# Mutating an antibody against Marinospirillum ferredoxin

The target is ferredoxin from Marinospirillum: MALLWVGATKLSAAATQPLLDSLQAGGLAWRESCRNGVCGVCACQLIRGQIDYRGRQPHALDAKERKQGKILPCIAYPASEQLEISSPAHPLNSLPLSSL

The starting antibody Fv, numbered sequentially along each chain: VH: DVQLQESGPSLVKPSQTLSLTCSVTGDSISDGGWSWIRKFPGNRLEYMGFVDSGGYTEYNPSLKSRISITRDTSKNQYYLDLNSVTTEDTATYYCANIRGFYWGQGTLVTVSA VL: DIVLTQSPATLSVTPGNSVSLSCRASQSVYINLHWYQQKSHESPRLLIKYASESASGIPSRFSGSGSGTDFTLSINSVETEDFGMYFCQQVLQLPFTFGGGTKLEIK

The two are predicted to dock like this:
Amino acid sequence: MALLWVGATKLSAAATQPLLDSLQAGGLAWRESCRNGVCGVCACQLIRGQIDYRGRQPHALDAKERKQGKILPCIAYPASEQLEISSPAHPLNSLPLSSL
Amino acid sequence: DVQLQESGPSLVKPSQTLSLTCSVTGDSISDGGWSWIRKFPGNRLEYMGFVDSGGYTEYNPSLKSRISITRDTSKNQYYLDLNSVTTEDTATYYCANIRGFYWGQGTLVTVSA
Amino acid sequence: DIVLTQSPATLSVTPGNSVSLSCRASQSVYINLHWYQQKSHESPRLLIKYASESASGIPSRFSGSGSGTDFTLSINSVETEDFGMYFCQQVLQLPFTFGGGTKLEIK
Repeated sequence: MALLWVGATKLSAAATQPLLDSLQAGGLAWRESCRNGVCGVCACQLIRGQIDYRGRQPHALDAKERKQGKILPCIAYPASEQLEISSPAHPLNSLPLSSL
Repeated sequence: DVQLQESGPSLVKPSQTLSLTCSVTGDSISDGGWSWIRKFPGNRLEYMGFVDSGGYTEYNPSLKSRISITRDTSKNQYYLDLNSVTTEDTATYYCANIRGFYWGQGTLVTVSA
Repeated sequence: DIVLTQSPATLSVTPGNSVSLSCRASQSVYINLHWYQQKSHESPRLLIKYASESASGIPSRFSGSGSGTDFTLSINSVETEDFGMYFCQQVLQLPFTFGGGTKLEIK
């Protein structure tokens, strides 16, 4: 069970499910669509801690975005005891087409 | 000892941009998250938004079209810009760390024609 | 927006007695609720974070309880320095709304 921080918000994140499931179970209204890593709607930044995609492919993220810490909570699992992520990367009405 | 201090104008005309600075001493602003909160006449508190430890911002949806929170880690300062103010933006403005443990003294900003 | 309703609006108490202040959320905020004290002409002071965790330097007579929608701040043996306003704040979703406050005053 990992501690998951989103700004001022403190949540629990079980290692048995993606971060998105824990965010929603914790009451956060998180953006999502595909839930399989291809659209990028759920995207945010990993500020601290580690994630593991466990064989799933983050197709919506290019190599530069991944290196800069962008993650997909819909397929990312906790891989450290504490994680900090940004709030949703952008509003739905301003989502760049390239992140879909 | 972490200390926060707001600075900026006490009087702003309607339609102008309200710009405030929060100066932080005793900690690096890159190591935490930082907020702006305001208190209206009549003791109503409103959370305006934050910049997190990674430099990403989130805003109160009611302000989203007019607000910008930025930071300068080399000066250890972060900023509030609120565009197109009206008299309804008259309030005491506070800077605070995102978890609410450290607060500035507050600065009264009056918006008056 | 998540509405926080504080009751009572005013609470009159003789020093030495114990009190409880209520904060109710319009939907679950889980444990993501803070309690602040604010005296006249001062900034808010964090008392309790995440429903029940005492903030650093806060006297043990202050305690918090609850989760979900119903939260309580308890002050055991109120001291004269405790009089002032008390606010709850939810930190689950923006806007991180505050309650309307409870004024604690001398009886």

All structures here are computed, as is every verdict on whether a mutation helps, hurts or preserves binding; nothing was measured.

## Heavy-chain Y56Q

What happens when glutamine replaces this CDR-H2 tyrosine? Y56Q is predicted to boost binding and becomes the current lead. Tyr56 hydrogen-bonds to the target's Gln45 and rests against it and Ser86, whereas Gln56 only grazes Ser87, Pro88 and Ala89. Light-chain Leu92 also loses touch with target Leu28. These contacts do not explain the gain.

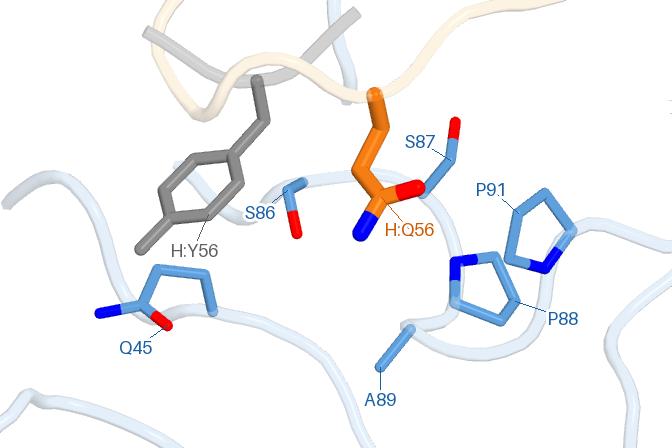
Heavy-chain Y56Q near target Gln45 and Ser86 to Ala89, with the old side chain gray, the new one orange and target residues blue. Dashes in these pictures mark polar contacts in a single prediction; the description keeps to bonds found in a majority of the models.

## Heavy-chain D31S/S53A

How does D31S/S53A, spanning CDR-H1 and CDR-H2, fare? It outperforms in silico and is carried forward. Ser31 forms a backbone hydrogen bond with target Arg48, which Asp31 only brushes. Ala53 settles against target Ile47, plausibly a better partner for a methyl group than for serine's hydroxyl. Heavy-chain Asp52 and Arg99 also gain hydrogen bonds to the target backbone, at Ser87 and Gly7 respectively. This step alone cannot divide the credit.

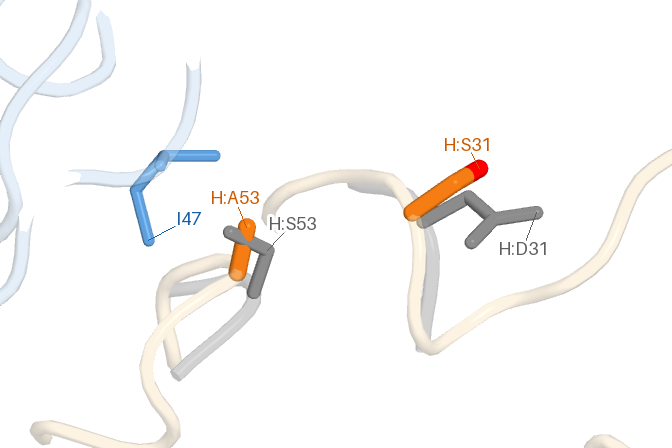
Heavy-chain D31S/S53A, with target Ile47.

## Heavy-chain D52P/light-chain Y50D

What about proline in CDR-H2 with aspartate in CDR-L2? D52P/Y50D is predicted to diminish binding sharply, and no reliable complex emerges. In the current lead, Asp52 touches target Ser86 and hydrogen-bonds to the Ser87 backbone. Tyr50 lies against target Trp5 and Lys10 and hydrogen-bonds to the Ala8 backbone. Proline lacks a polar side chain and aspartate lacks a ring, so either could be responsible.

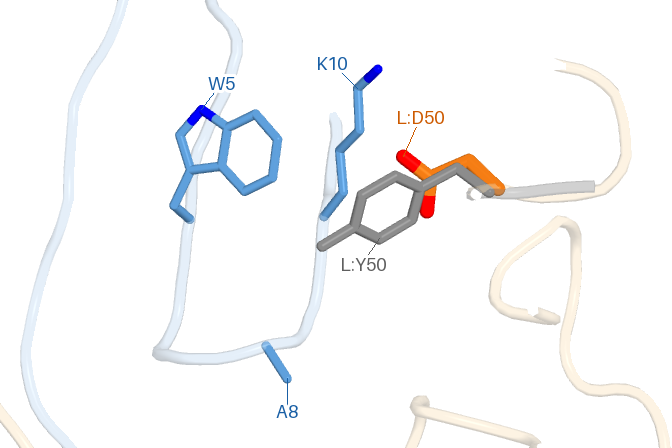
Light-chain Y50D laid onto the earlier pose, with target Trp5, Ala8 and Lys10.

## Light-chain Y50H

Can histidine stand in for Tyr50? Y50H underperforms badly in silico. The model cannot place the antibody with confidence. Histidine's smaller, more polar ring probably cannot both cover target Trp5 and Lys10 and reach the Ala8 backbone.

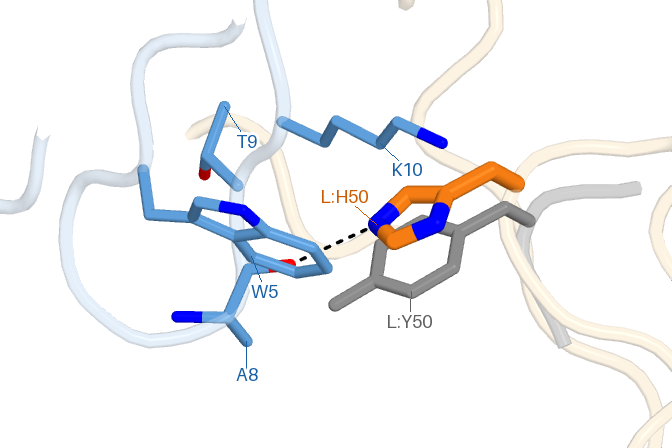
Light-chain Y50H, with target Trp5, Ala8, Thr9 and Lys10.

## Heavy-chain R99Y/light-chain Y30F

How do new aromatics in CDR-H3 and CDR-L1 do? R99Y/Y30F brings a steep predicted loss of binding, with no dependable pose. In the current lead, Arg99 touches target Trp5, hydrogen-bonds to the Gly7 backbone and forms a salt bridge with Glu84, while Tyr30 covers target Gly26 and Gly27. The pair removes a charge and a hydroxyl together, leaving the cause open.

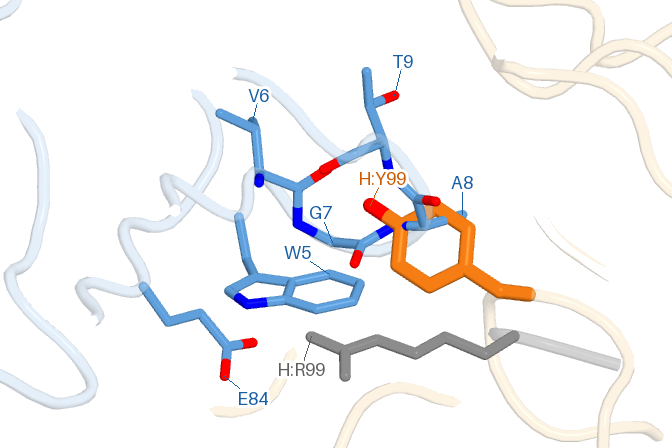
Heavy-chain R99Y laid onto the earlier pose, with target Trp5 to Thr9 and Glu84.

## Heavy-chain S31D

Does restoring the original aspartate matter? S31D leaves predicted binding about the same, and the current lead keeps serine. The backbone hydrogen bond to target Arg48 disappears, and Asp31 finds no lasting contact. That bond seems dispensable, suggesting that S53A supplied most of the earlier gain.

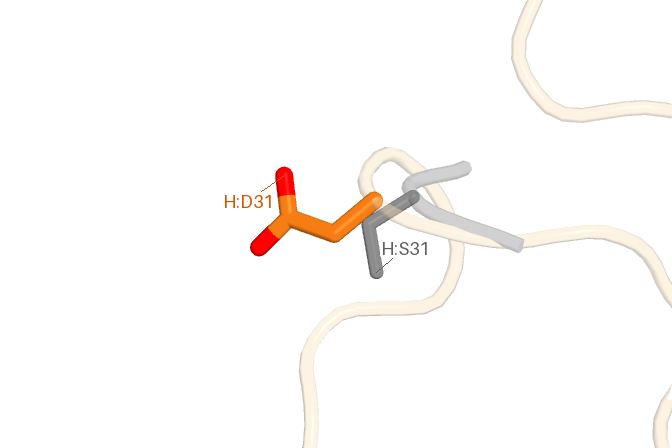
Heavy-chain S31D, with no target residue close enough to draw.

## Heavy-chain F50E

What if this CDR-H2 phenylalanine becomes glutamate? F50E is predicted to diminish binding. Phe50 only skims target Ser87, and Glu50 makes no stable contact. Its neighbors change more: Asp52 loses target Ser86 and Ser87, and Ala53 loses Ile47. The ring may help hold this loop in position.

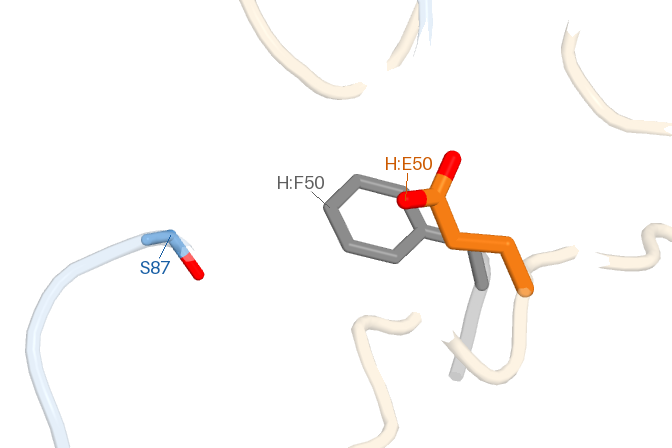
Heavy-chain F50E, with target Ser87.

## Heavy-chain D52T/light-chain Y50F

How do threonine and phenylalanine serve at these positions? D52T/Y50F falls far short of the current lead in silico and yields no trustworthy pose. Phenylalanine lacks the hydroxyl Tyr50 can offer the target's Ala8 backbone, and threonine may not reproduce Asp52's bond to the Ser87 backbone. Neither effect is isolated.

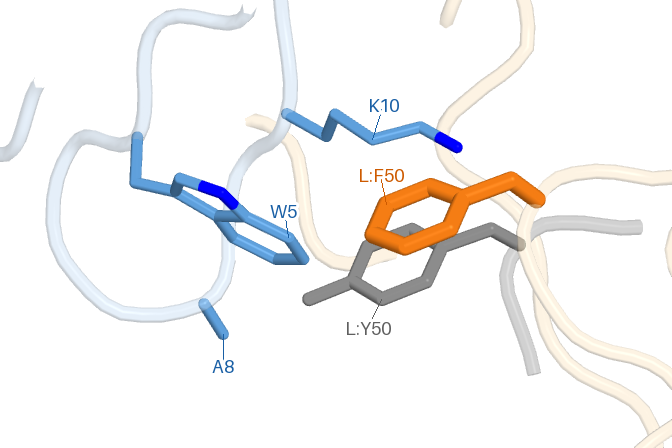
Light-chain Y50F, with target Trp5, Ala8 and Lys10.

## Light-chain F96Y

What does a hydroxyl on this CDR-L3 ring do? F96Y is predicted to boost binding and joins the current lead. Tyr96 keeps phenylalanine's contact with target Ala8 and adds a hydrogen bond to its backbone, a likely source of the gain.

The heavy chain adjusts too. Phe50 now meets target Gly7, and Asp52 replaces Ala53 against Ile47. Asp52 also trades its Ser86 packing and Ser87 backbone bond for a hydrogen bond to Ser86.

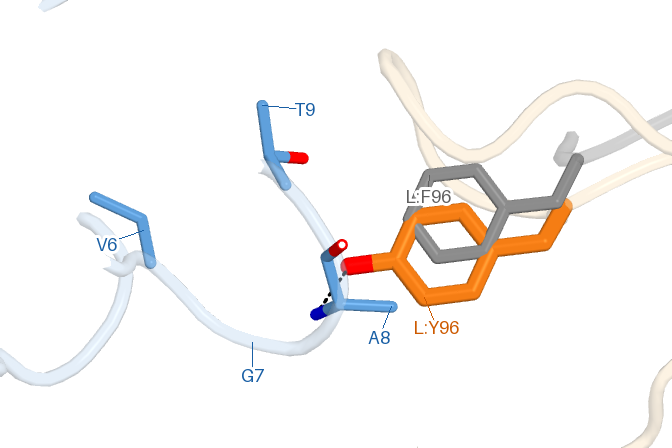
Light-chain F96Y, with target Val6 to Thr9.

## Heavy-chain I98M/light-chain Y96R

What comes of longer, more flexible side chains in both CDR3 loops? I98M/Y96R underperforms by a wide margin in silico. Met98 contacts target Gly7 and Ala8 as isoleucine does, but Arg96 loses the Ala8 hydrogen bond and only brushes Val6 and Ala8. Light-chain Leu92 loses its backbone bond to target Thr9, while heavy-chain Phe50 and Asp52 leave Gly7 and Ile47. Arginine looks the likelier cause, though this pair cannot establish that.

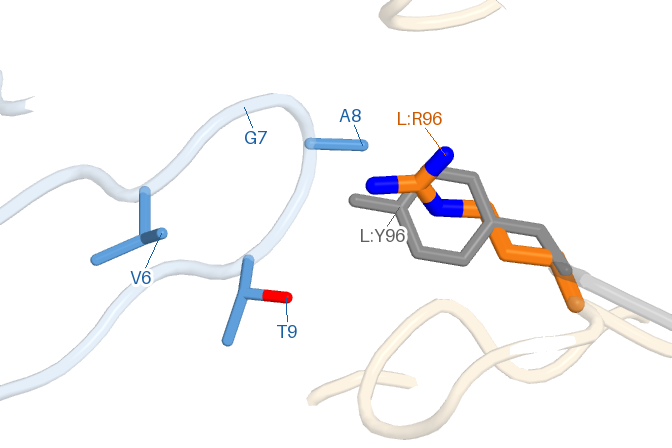
Light-chain Y96R, with target Val6 to Thr9.

## Light-chain N32T/V91I

How does N32T/V91I, in CDR-L1 and CDR-L3, compare? Predicted binding drops heavily, and the docking becomes uncertain. In the current lead, Asn32 touches target Thr9 and hydrogen-bonds to the Lys10 backbone; Val91 touches Ala8 and makes a backbone hydrogen bond with Thr9. Threonine may be too short, isoleucine too bulky, or both.

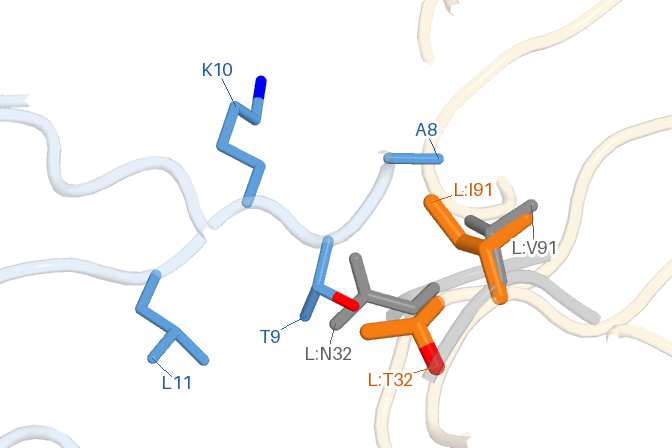
Light-chain N32T/V91I laid onto the earlier pose, with target Ala8 to Leu11.

## Heavy-chain R99I

Can isoleucine replace this CDR-H3 arginine? R99I performs on a par with the current lead in silico and is not kept. Arg99 now touches target Trp5 but also lies near the positively charged Arg48. Ile99 has no persistent contact, so lost packing and relieved repulsion may cancel.

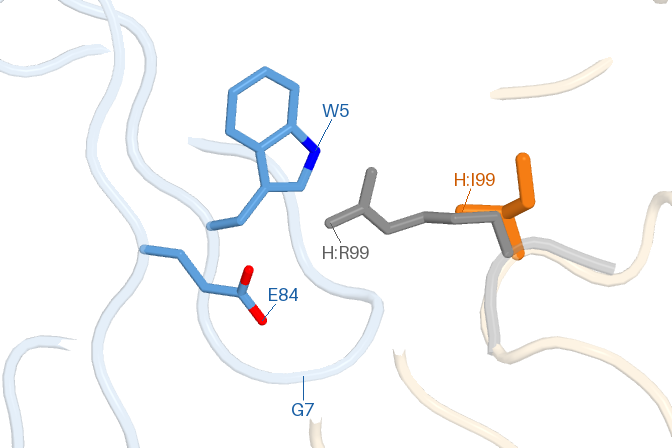
Heavy-chain R99I, with target Trp5, Gly7 and Glu84.

## Light-chain Y96I

How does an aliphatic side chain do in place of Tyr96? Y96I is predicted to diminish binding greatly. Isoleucine scarcely reaches target Ala8, and its side chain cannot hydrogen-bond. Heavy-chain Ala53 regains target Ile47, but Phe50 loses Gly7 and Asp52 loses Ile47 and Ser86. Hydrophobicity alone appears insufficient.

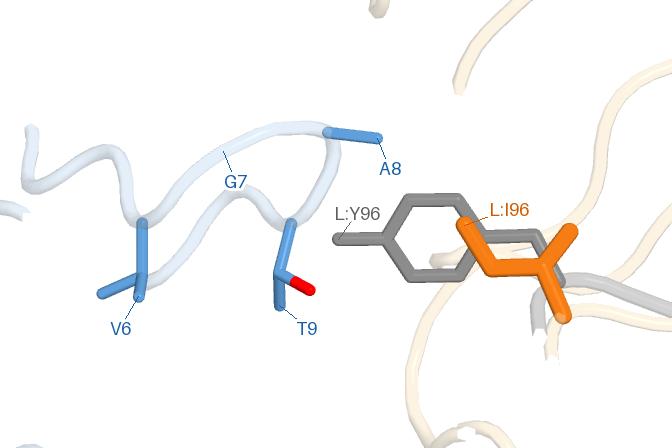
Light-chain Y96I, with target Val6 to Thr9.

## Light-chain Y96R

What does arginine do here on its own? Y96R underperforms severely in silico. Arg96 only skims target Val6, Ala8 and Thr9, without the Ala8 hydrogen bond, and the CDR-H2 contacts revert to their pattern before F96Y. This mutation causes a large loss even without I98M, suggesting that a flexible, charged donor cannot replace a well-placed ring.

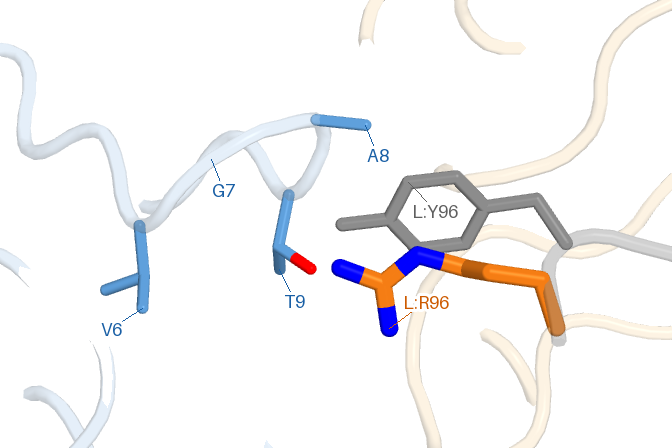
Light-chain Y96R, with target Val6 to Thr9.

## Heavy-chain R99S

What about a small, polar residue in place of Arg99? With R99S, predicted binding is essentially unchanged, and the current lead stays. Ser99 makes no lasting contact, and light-chain Tyr50 also slips off target Trp5. Together with R99I, this suggests arginine contributes little overall.

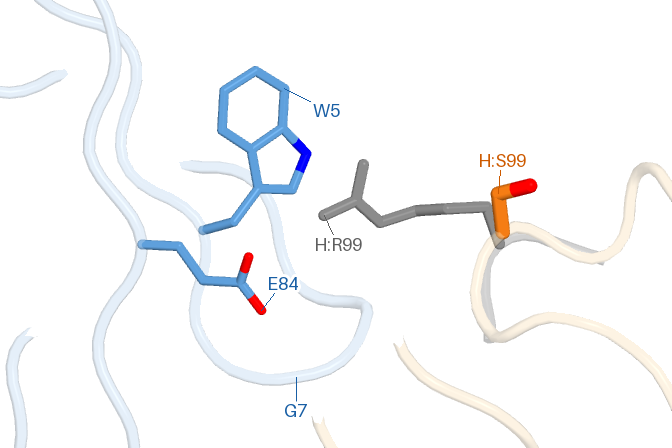
Heavy-chain R99S, with target Trp5, Gly7 and Glu84.

## Light-chain Y50R

Can arginine fill Tyr50's place? Y50R is predicted to diminish binding drastically, leaving no credible pose. It removes the ring lying against target Trp5 and Lys10, and its positive charge may repel that lysine.

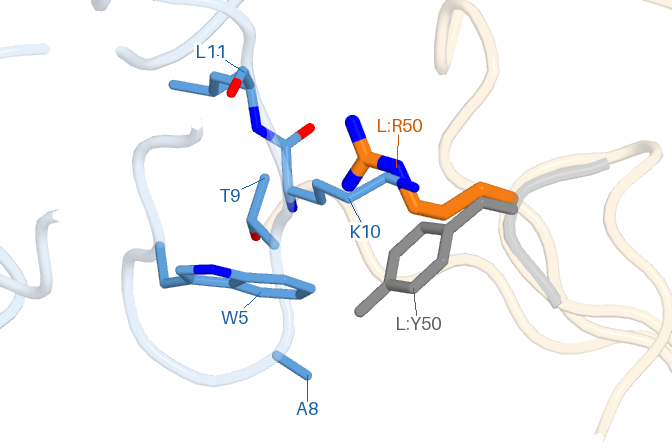
Light-chain Y50R laid onto the earlier pose, with target Trp5 and Ala8 to Leu11.

## Light-chain Y50V

And what about valine there? Y50V also underperforms markedly in silico. Val50 still touches target Lys10 but loses Trp5 and the Ala8 backbone bond, and heavy-chain Asp52 loses its bond to target Ser86. Since R99S loosens Tyr50 from Trp5 at little cost, the Ala8 bond may be the more important loss.

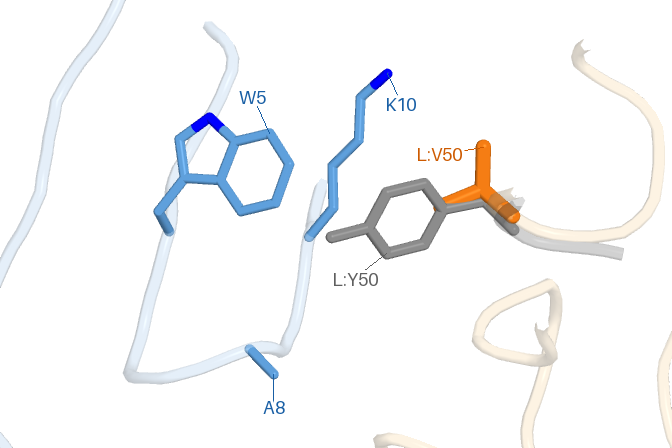
Light-chain Y50V, with target Trp5, Ala8 and Lys10.

## The final design

The best design combines heavy-chain D31S/S53A/Y56Q with light-chain F96Y. It far outperforms the starting antibody in silico, with moderate confidence in the modelled interface.

Its sequence: VH: DVQLQESGPSLVKPSQTLSLTCSVTGDSISSGGWSWIRKFPGNRLEYMGFVDAGGQTEYNPSLKSRISITRDTSKNQYYLDLNSVTTEDTATYYCANIRGFYWGQGTLVTVSA VL: DIVLTQSPATLSVTPGNSVSLSCRASQSVYINLHWYQQKSHESPRLLIKYASESASGIPSRFSGSGSGTDFTLSINSVETEDFGMYFCQQVLQLPYTFGGGTKLEIK

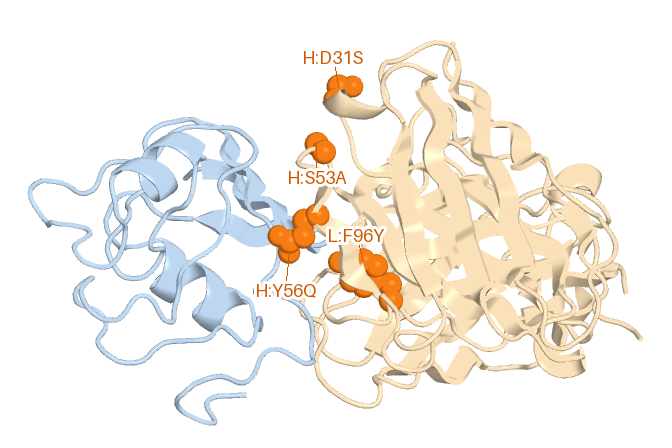
The final complex, with the target pale blue, the antibody pale orange and side chains that differ from the start as orange spheres.

## What this ferredoxin wants from a binder

The predictions favor a close fit around target Trp5 to Lys10, especially the backbone of the Gly7–Ala8 loop. Light-chain positions 50 and 96 do best with tyrosine, whose ring packs against the target while its hydroxyl can reach Ala8's backbone. Light-chain Asn32, Val91 and Leu92 add hydrogen bonds along the adjoining strand, Glu53 pairs with target Lys10, and Tyr30 covers Gly26 and Gly27, although none of these was tested alone.

On the heavy chain, the models favor Phe50 and hydrophobic Ile98 beside target Gly7, a small Ala53, and polar Asp52, Gln56 and Glu58 facing target Ser86 and Ser87. Position 31 accepts serine or aspartate, and position 99 accepts arginine, isoleucine or serine.

The predictions argue against glutamate at heavy-chain 50, against histidine, arginine or valine at light-chain 50, and against isoleucine or arginine at light-chain 96.